The starting design is a 72-residue minibinder of three helices, modelled against a superoxide dismutase copper/zinc binding domain-containing protein from Callorhinchus milii.

Target sequence: MKNIFVGKVQFAQCHINSQKNSELTGLILFRQKTEDSNIESRIKVNGLNPGKYAVGMFHAIHIHEYGERFESCESTGPHFNPYNRKHPLHVGDLSNVYLKSNTTILFYPNVKGTFFGSNSLYGRSVVVSENEDDKGNGSNKLSELDGNSGRSLSCCTIAVADNFLWLNVVEKLRFPG

Starting binder sequence: MSKSELKKLIAKRAKNALNDMFGVGEAMDKVLLTDEQMDELVELYKELKDDPKKFQAIGRKIIEIHEEALAN

The predicted pose of the binder on its target:
Amino acid sequence: MKNIFVGKVQFAQCHINSQKNSELTGLILFRQKTEDSNIESRIKVNGLNPGKYAVGMFHAIHIHEYGERFESCESTGPHFNPYNRKHPLHVGDLSNVYLKSNTTILFYPNVKGTFFGSNSLYGRSVVVSENEDDKGNGSNKLSELDGNSGRSLSCCTIAVADNFLWLNVVEKLRFPG
Amino acid sequence: MSKSELKKLIAKRAKNALNDMFGVGEAMDKVLLTDEQMDELVELYKELKDDPKKFQAIGRKIIEIHEEALAN
Repeated sequence: MKNIFVGKVQFAQCHINSQKNSELTGLILFRQKTEDSNIESRIKVNGLNPGKYAVGMFHAIHIHEYGERFESCESTGPHFNPYNRKHPLHVGDLSNVYLKSNTTILFYPNVKGTFFGSNSLYGRSVVVSENEDDKGNGSNKLSELDGNSGRSLSCCTIAVADNFLWLNVVEKLRFPG
Repeated sequence: MSKSELKKLIAKRAKNALNDMFGVGEAMDKVLLTDEQMDELVELYKELKDDPKKFQAIGRKIIEIHEEALAN
């Protein structure tokens, strides 16, 4: 056994609640076991306004550089891009979600980024957009900037967390046998 | 863009749409579109050419096709 001091297991949470007048709510959980491990994430999104922007639509999920100011998703800045890559290769270029019903739950075993060091995801934001990220396949300049994802529907600031939600929510859902 | 290249783009979009619904990175690598369904999606793509929401429309049609297949 070596390097037991490489780093403490990191947990993070990002809660989108209905008090922000969002069209959806969500709880995004993260775990990174060591500095050298991939980030795992469980994303739960709930639609609050069926048949408009949330349910029956694909929505981009990005990590933006700044946390929200005064609950404003516009204050979160650009996609987090510490290595100056083009879309869709930003660290913050996470994924899309299809909101089939009023709840969708996704698990991502390999989220880009880290919770260690100066480019840590702590204190940044998760933003859920009105449209999907076209992953750079659009025919316009916006495709190379944000994937034509459009307006932000909801957002949350990524907070330091203990292991409680991960153990009780994620691992209970992941223990098939 | 050639018809062949467009069909490859649409096939990739179909895989991604199902992954976005189920959230599993390895799942749905086999999206079975009939030639008629593929032609329908090609025509929809051409109709929406410069619409920034064209991939939303393509993706929703793919979900519709998938759910119709399950109903049979």

The binder lays its first and third helices against the target's strands and neighbouring loops. Its Ala17, Asp20, Gln56, Arg60 and Ile63 gather around the target's Phe58, while its Asp20, Met21 and Ile63 meet the target's Tyr98. Toward the loops, the binder's Arg13 forms a salt bridge with the target's Glu132, and its Leu9 and Phe55 rest against the target's Asn137. All structures and binding outcomes described here come from computation, not from measurement. Each trial alters the best design so far, called the parent, and is judged against it.

The first trial changes the binder's methionine 21 to aspartate. In the first helix, the methionine lies against the target's Tyr98 and Lys100. Predicted binding is much weaker, and the starting design remains the parent. The variant cannot be placed reliably on the target, so its contacts are unknown. A carboxylate might pair with the lysine, but the cost of shedding water beside the tyrosine ring may outweigh that attraction.

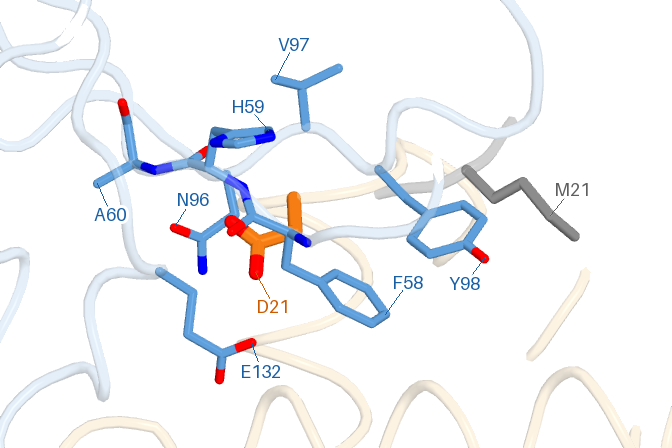
Methionine 21 to aspartate is laid onto the parent's pose near the target's Phe58, Val97 and Tyr98, with the old side chain gray, the new one orange and target residues blue. In every panel, a dashed line is a polar contact in that particular model; the text counts only contacts that most of the models share.

The second trial pairs aspartate 20 to valine with lysine 49 to glutamine. The binder's Asp20 touches the target's Phe58, Asn96 and Val97 and shares a backbone-to-backbone hydrogen bond with its Tyr98; Lys49, in the second helix, has no consistent contact. The result is a large predicted loss, and neither change is kept. No dependable binding arrangement emerges. A branched valine could disturb the helix where its backbone meets the target, but the two changes cannot be separated.

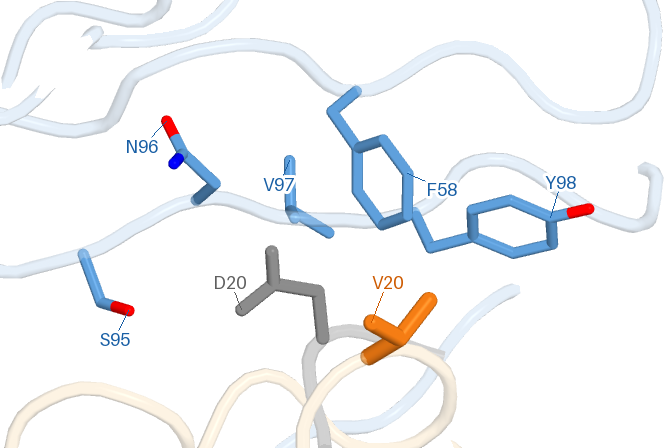
Aspartate 20 to valine is shown with the target's Phe58, Asn96, Val97 and Tyr98.

Next comes glutamine 56 to glutamate, in the binder's third helix. The glutamine lies against the target's Met57 and Phe58 and hydrogen bonds to the Phe58 backbone. This change is predicted to be very harmful and is dropped. The model leaves the binder's position uncertain. Glutamate has nearly the same shape but is charged and cannot donate a hydrogen bond, which suggests that this site needs the neutral amide.

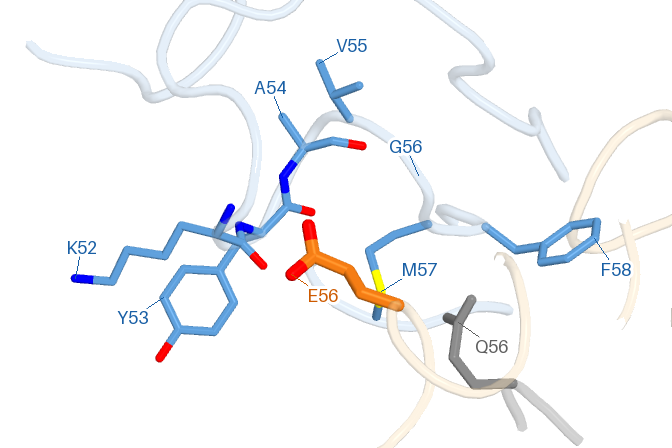
Glutamine 56 to glutamate is laid onto the parent's pose beside the target's Gly56, Met57 and Phe58.

One helical turn along, the fourth trial takes arginine 60 to tyrosine. The arginine hydrogen bonds to the backbone of the target's Gly56 and lies along its Met57 and Phe58. The modelled interface deteriorates, so the parent stands. The variant has no well-defined placement. A stiff ring may be unable to reproduce the way arginine follows a nonpolar surface and then offers hydrogen-bond donors at its tip.

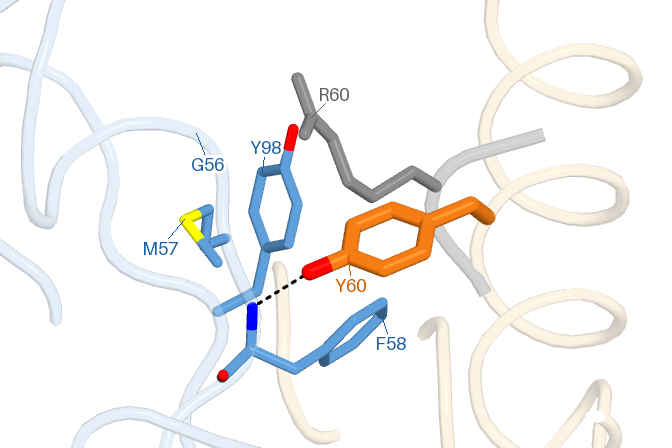
Arginine 60 to tyrosine is shown with the target's Gly56, Met57, Phe58 and Tyr98.

The fifth trial changes methionine 21 to alanine, again replacing the side chain that meets the target's Tyr98 and Lys100. Predicted binding is stronger, and this variant becomes the parent. Ala21 still touches Tyr98, and its backbone now hydrogen bonds to Lys100. Taken with the aspartate result, this suggests that a small, uncharged residue lets the helix settle against the tyrosine, with no need for methionine's bulk.

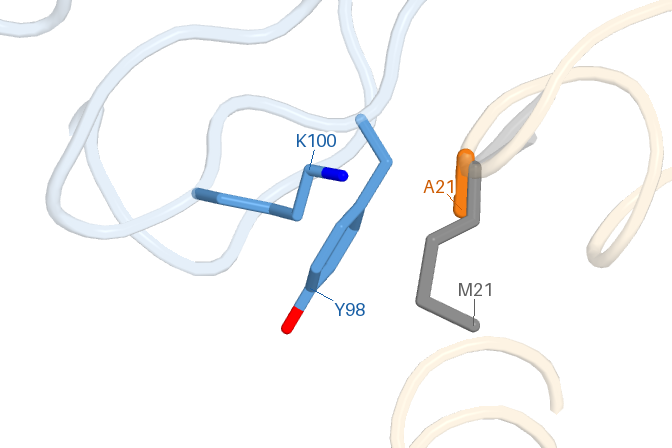
Methionine 21 to alanine is shown with the target's Tyr98 and Lys100.

Two first-helix changes make up the sixth trial, leucine 9 to phenylalanine and asparagine 19 to glutamine. In this parent Leu9 has no lasting contact with the target, and Asn19 only grazes the target's Leu106. Together they give a predicted gain, and both are carried forward. Phe9 reaches the target's Asn137, while Gln19 stays at the fringe of Leu106. The larger ring may close a gap to the loop, though neither change is tested alone.

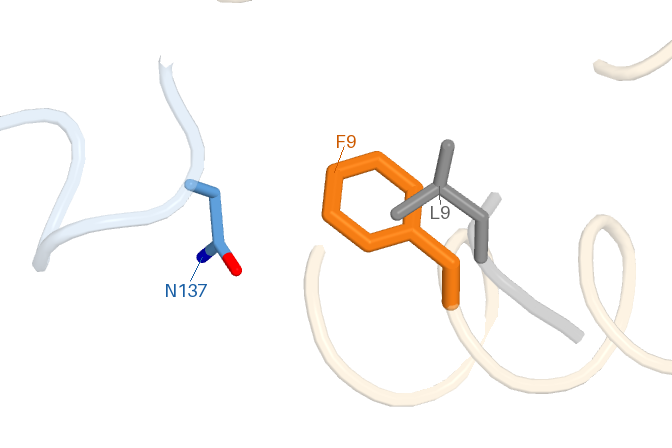
Leucine 9 to phenylalanine is shown with the target's Asn137.

The seventh trial combines alanine 17 to tyrosine with phenylalanine 55 to leucine. The alanine sits against the target's Phe58, and the binder's phenylalanine against the target's Asn137. The modelled interface deteriorates sharply, and the pair is discarded. Tyr17 keeps the Phe58 contact and both touches and hydrogen bonds to the target's Glu132. However, Leu55 no longer holds any target contact, and the binder's Asp20 loses touch with the target's Val97. The tyrosine may prop the helix away, the leucine may leave a gap, or both.

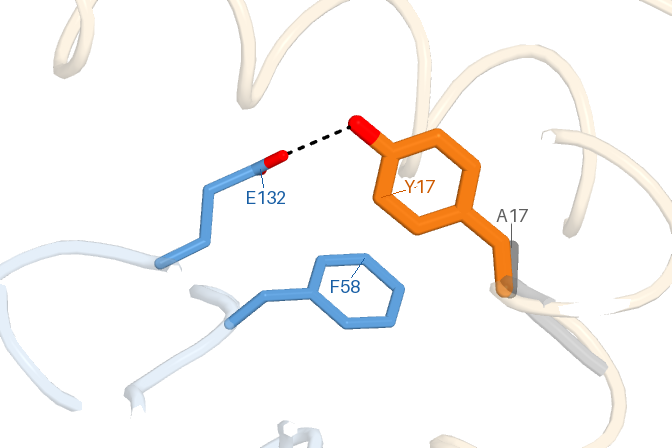
Alanine 17 to tyrosine is shown with the target's Phe58 and Glu132.

In the eighth trial the changes are aspartate 20 to proline and phenylalanine 55 to methionine. Here the binder's Asp20 has its contacts with the target's Phe58, Asn96, Val97 and Tyr98 plus a hydrogen bond to Ser95, and its Phe55 still rests on the target's Asn137. Predicted binding is far weaker, leaving the parent unchanged. The model finds no trustworthy arrangement for the complex. Proline lacks a backbone amide hydrogen and tends to break helices, so it could distort the stretch that meets Tyr98, but the methionine may also contribute.

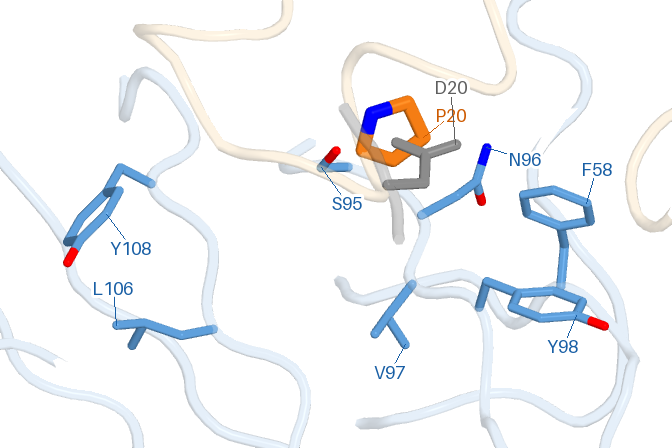
Aspartate 20 to proline is shown with the target's Phe58, Ser95, Asn96, Val97 and Tyr98.

The ninth trial is arginine 13 to lysine, at the first-helix position that forms a salt bridge with the target's Glu132. It is predicted to be helpful, and the lysine joins the parent. The salt bridge is preserved, so the contacts do not explain the gain. The slimmer lysine may simply fit the space more easily while supplying the same charge.

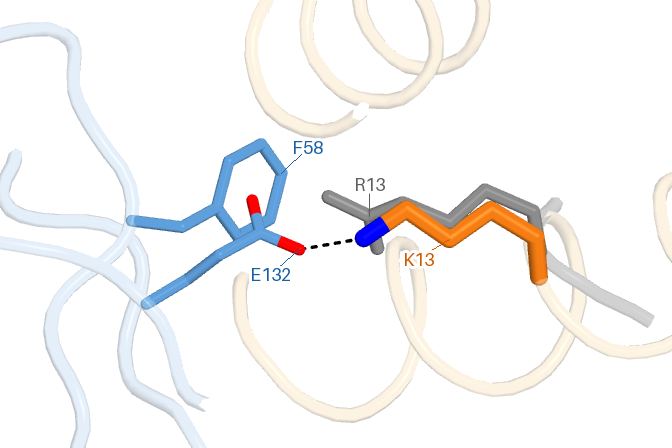
Arginine 13 to lysine is shown with the target's Phe58 and Glu132.

Alanine 11 to aspartate and glycine 59 to alanine come together in the tenth trial. The binder's Ala11 makes no regular target contact, and its Gly59, in the third helix, just brushes the target's Phe58. The outcome is a predicted loss, and both are left behind. Asp11 stays clear of the target, while Ala59 now presses against Phe58. The added methyl group could crowd that ring, or the aspartate could make the first helix less stable; the trial does not distinguish them.

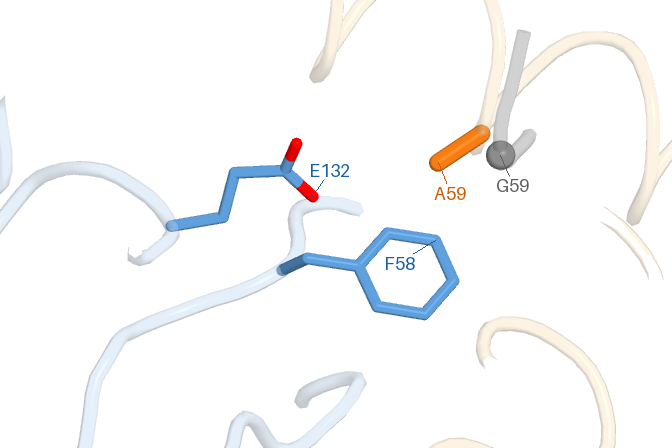
Glycine 59 to alanine is shown with the target's Phe58 and Glu132.

The eleventh trial joins aspartate 20 to phenylalanine with aspartate 50 to glycine. Asp20 touches the target's Phe58, Asn96 and Val97 and bonds to the Tyr98 backbone, whereas Asp50, in a binder loop, only skims the target's Ser139. The pair is predicted to be strongly harmful and is not retained. The binder shifts, and Phe20 lies against the target's Asn96, Val97, Tyr98, Leu106 and Tyr108, without the Phe58 contact or the backbone bond. Gly50 lightly meets the target's Gly138 and Ser139, and the binder's Tyr45 gains a hydrogen bond to the target's Asn137 backbone. The ring may gain its wider contact by pulling the helix out of register, although the glycine could share responsibility.

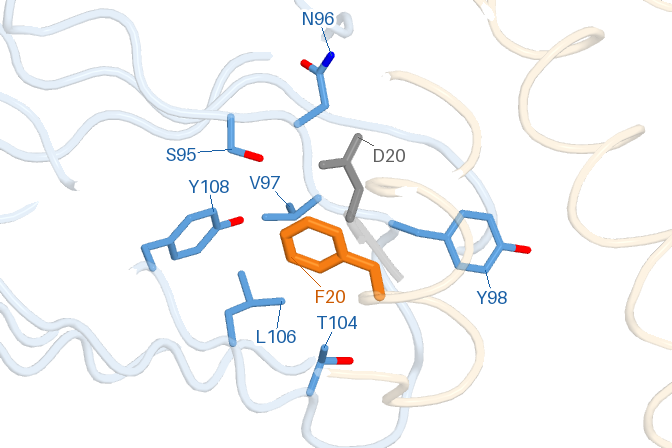
Aspartate 20 to phenylalanine is shown with the target's Asn96, Val97, Tyr98, Leu106 and Tyr108.

The twelfth trial changes lysine 49 to arginine, at a second-helix position with no persistent target contact in the parent. Predicted binding is much weaker, so the lysine stays. The variant cannot be positioned with any certainty, and the parent's contacts offer no explanation. This sensitivity also cautions against blaming the second trial on valine alone, since position 49 changes there too.

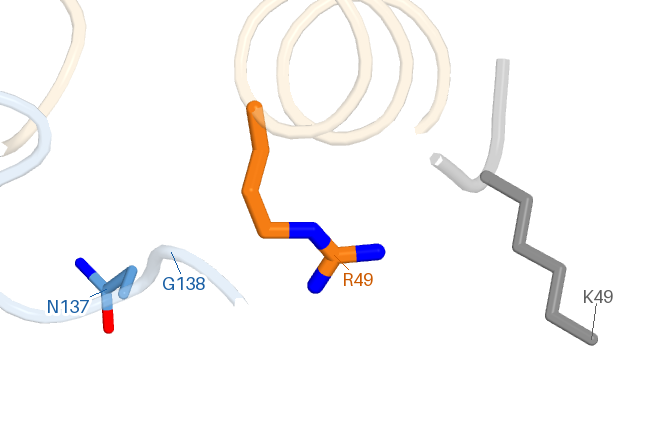
Lysine 49 to arginine is laid onto the parent's pose near the target's Asn137 and Gly138.

The thirteenth trial takes arginine 60 to histidine. In the current parent the arginine makes only light contact with the target's Gly56, Met57, Phe58 and Tyr98. The change brings a predicted loss and is set aside. His60 does hydrogen bond to the Gly56 backbone and lies against Phe58, so the contacts alone do not account for the result. As with tyrosine, arginine's length, flexibility or positive charge may be what is missed.

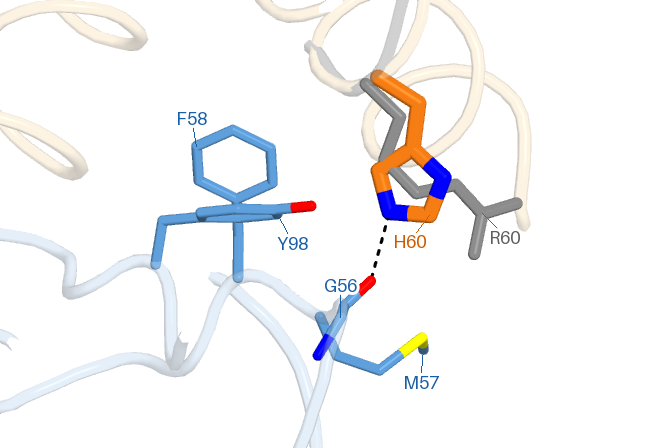
Arginine 60 to histidine is shown with the target's Gly56, Met57, Phe58 and Tyr98.

Aspartate 20 to leucine is the sole change in the fourteenth trial. The aspartate again meets the target's Phe58, Asn96 and Val97 and has its backbone bond to Tyr98. The modelled interface deteriorates, and the parent keeps Asp20. Leu20 retains Phe58 and Asn96 but loses Val97 and the backbone bond. Because this change stands alone, it is the clearest sign that a short, polar side chain suits the site, perhaps by allowing the two backbones to approach closely.

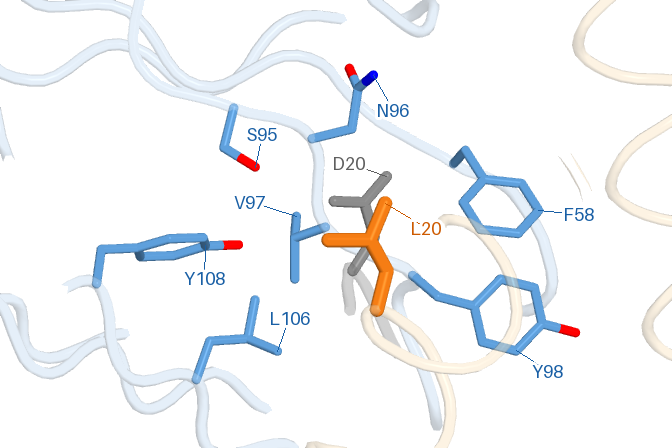
Aspartate 20 to leucine is shown with the target's Phe58, Asn96, Val97 and Tyr98.

The fifteenth trial combines asparagine 16 to aspartate with leucine 48 to glycine. Asn16, in the first helix, is in faint contact with the target's Lys135, and Leu48, in the second, has no stable target contact. The modelled interface improves, and both changes pass into the parent. Asp16 forms a salt bridge with Lys135. Gly48 stays off the target, but the binder's Tyr45 now hydrogen bonds to the target's Asn137 backbone, and its Lys49 lies against the target's Ser139 with a backbone-to-backbone hydrogen bond. The charge pair is a plausible source of the gain, and so is glycine letting the end of the helix adjust to the target's loop; neither is isolated.

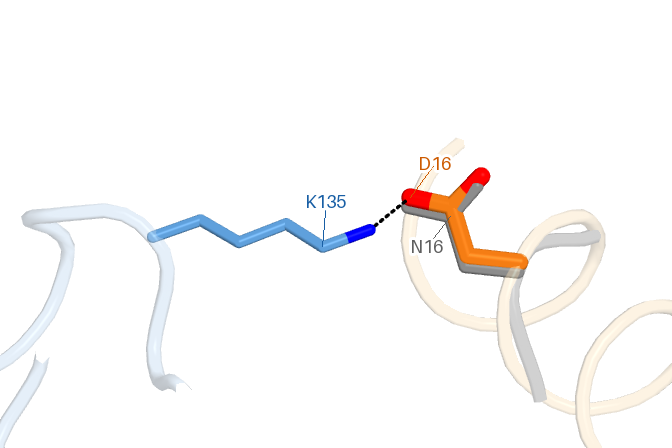
Asparagine 16 to aspartate is shown with the target's Lys135.

The sixteenth trial changes arginine 60 to leucine. In this parent the arginine hydrogen bonds to the target's Gly56 backbone and rests against its Met57. The predicted loss is large, and the change is rejected. No reliable complex is obtained. Leucine offers nonpolar surface without arginine's reach, charge or hydrogen-bond donors, which fits the view that this site favors a long side chain with a polar, positive tip.

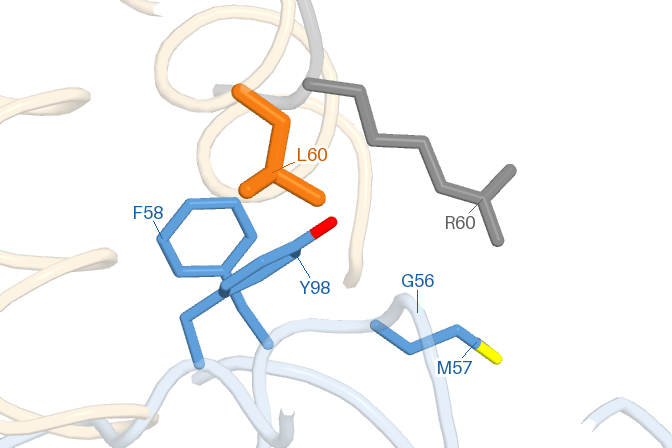
Arginine 60 to leucine is laid onto the parent's pose beside the target's Gly56, Met57, Phe58 and Tyr98.

The best design overall is the one from the fifteenth trial, with far stronger predicted binding than the start and a confidently modelled interface. It carries leucine 9 to phenylalanine, arginine 13 to lysine, asparagine 16 to aspartate, asparagine 19 to glutamine, methionine 21 to alanine and leucine 48 to glycine.

Final binder sequence: MSKSELKKFIAKKAKDALQDAFGVGEAMDKVLLTDEQMDELVELYKEGKDDPKKFQAIGRKIIEIHEEALAN

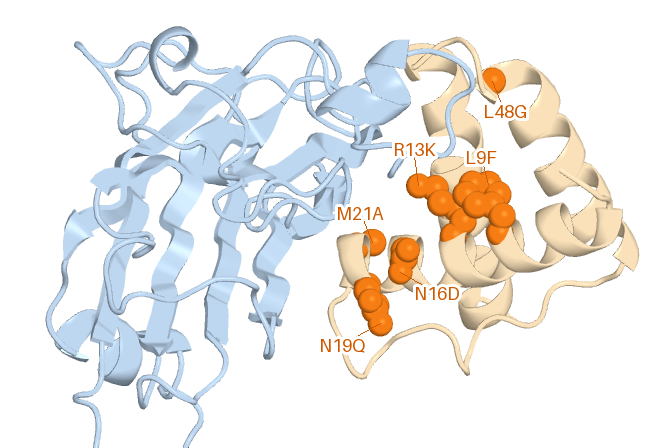
The whole final complex is shown with the target pale blue, the binder pale orange and the side chains that differ from the start as orange spheres.

On the target's strands, the predictions favor a close fit around Phe58 and Tyr98 held by hydrogen bonds to the target's backbone. The binder supplies this with a short, polar Asp20, a small, uncharged Ala21, a neutral amide at Gln56 and a long, positive Arg60, with Ala17 and Ile63 also against the target's Phe58. At the loops, they favor complementary charges, with the binder's Lys13 facing the target's Glu132 and its Asp16 facing Lys135. The best design also sets its aromatic Phe9 against the target's Asn137 and its Phe55 against Glu132 and Asp134, while its Tyr45 and Lys49 hydrogen bond to the target's Asn137 and Ser139. Support for Phe9, Asp16, Gln19 and Gly48 comes only from paired changes.

The predictions argue against a negative charge at binder positions 21 or 56, nonpolar replacements at 20, rings or leucine at 60, and arginine at 49. With less certainty, since these changes came in pairs, they also discourage enlarging 17 or 59 and removing the ring at 55. In these models, added bulk or contact around the target's Phe58 and Tyr98 is no substitute for a close, polar fit.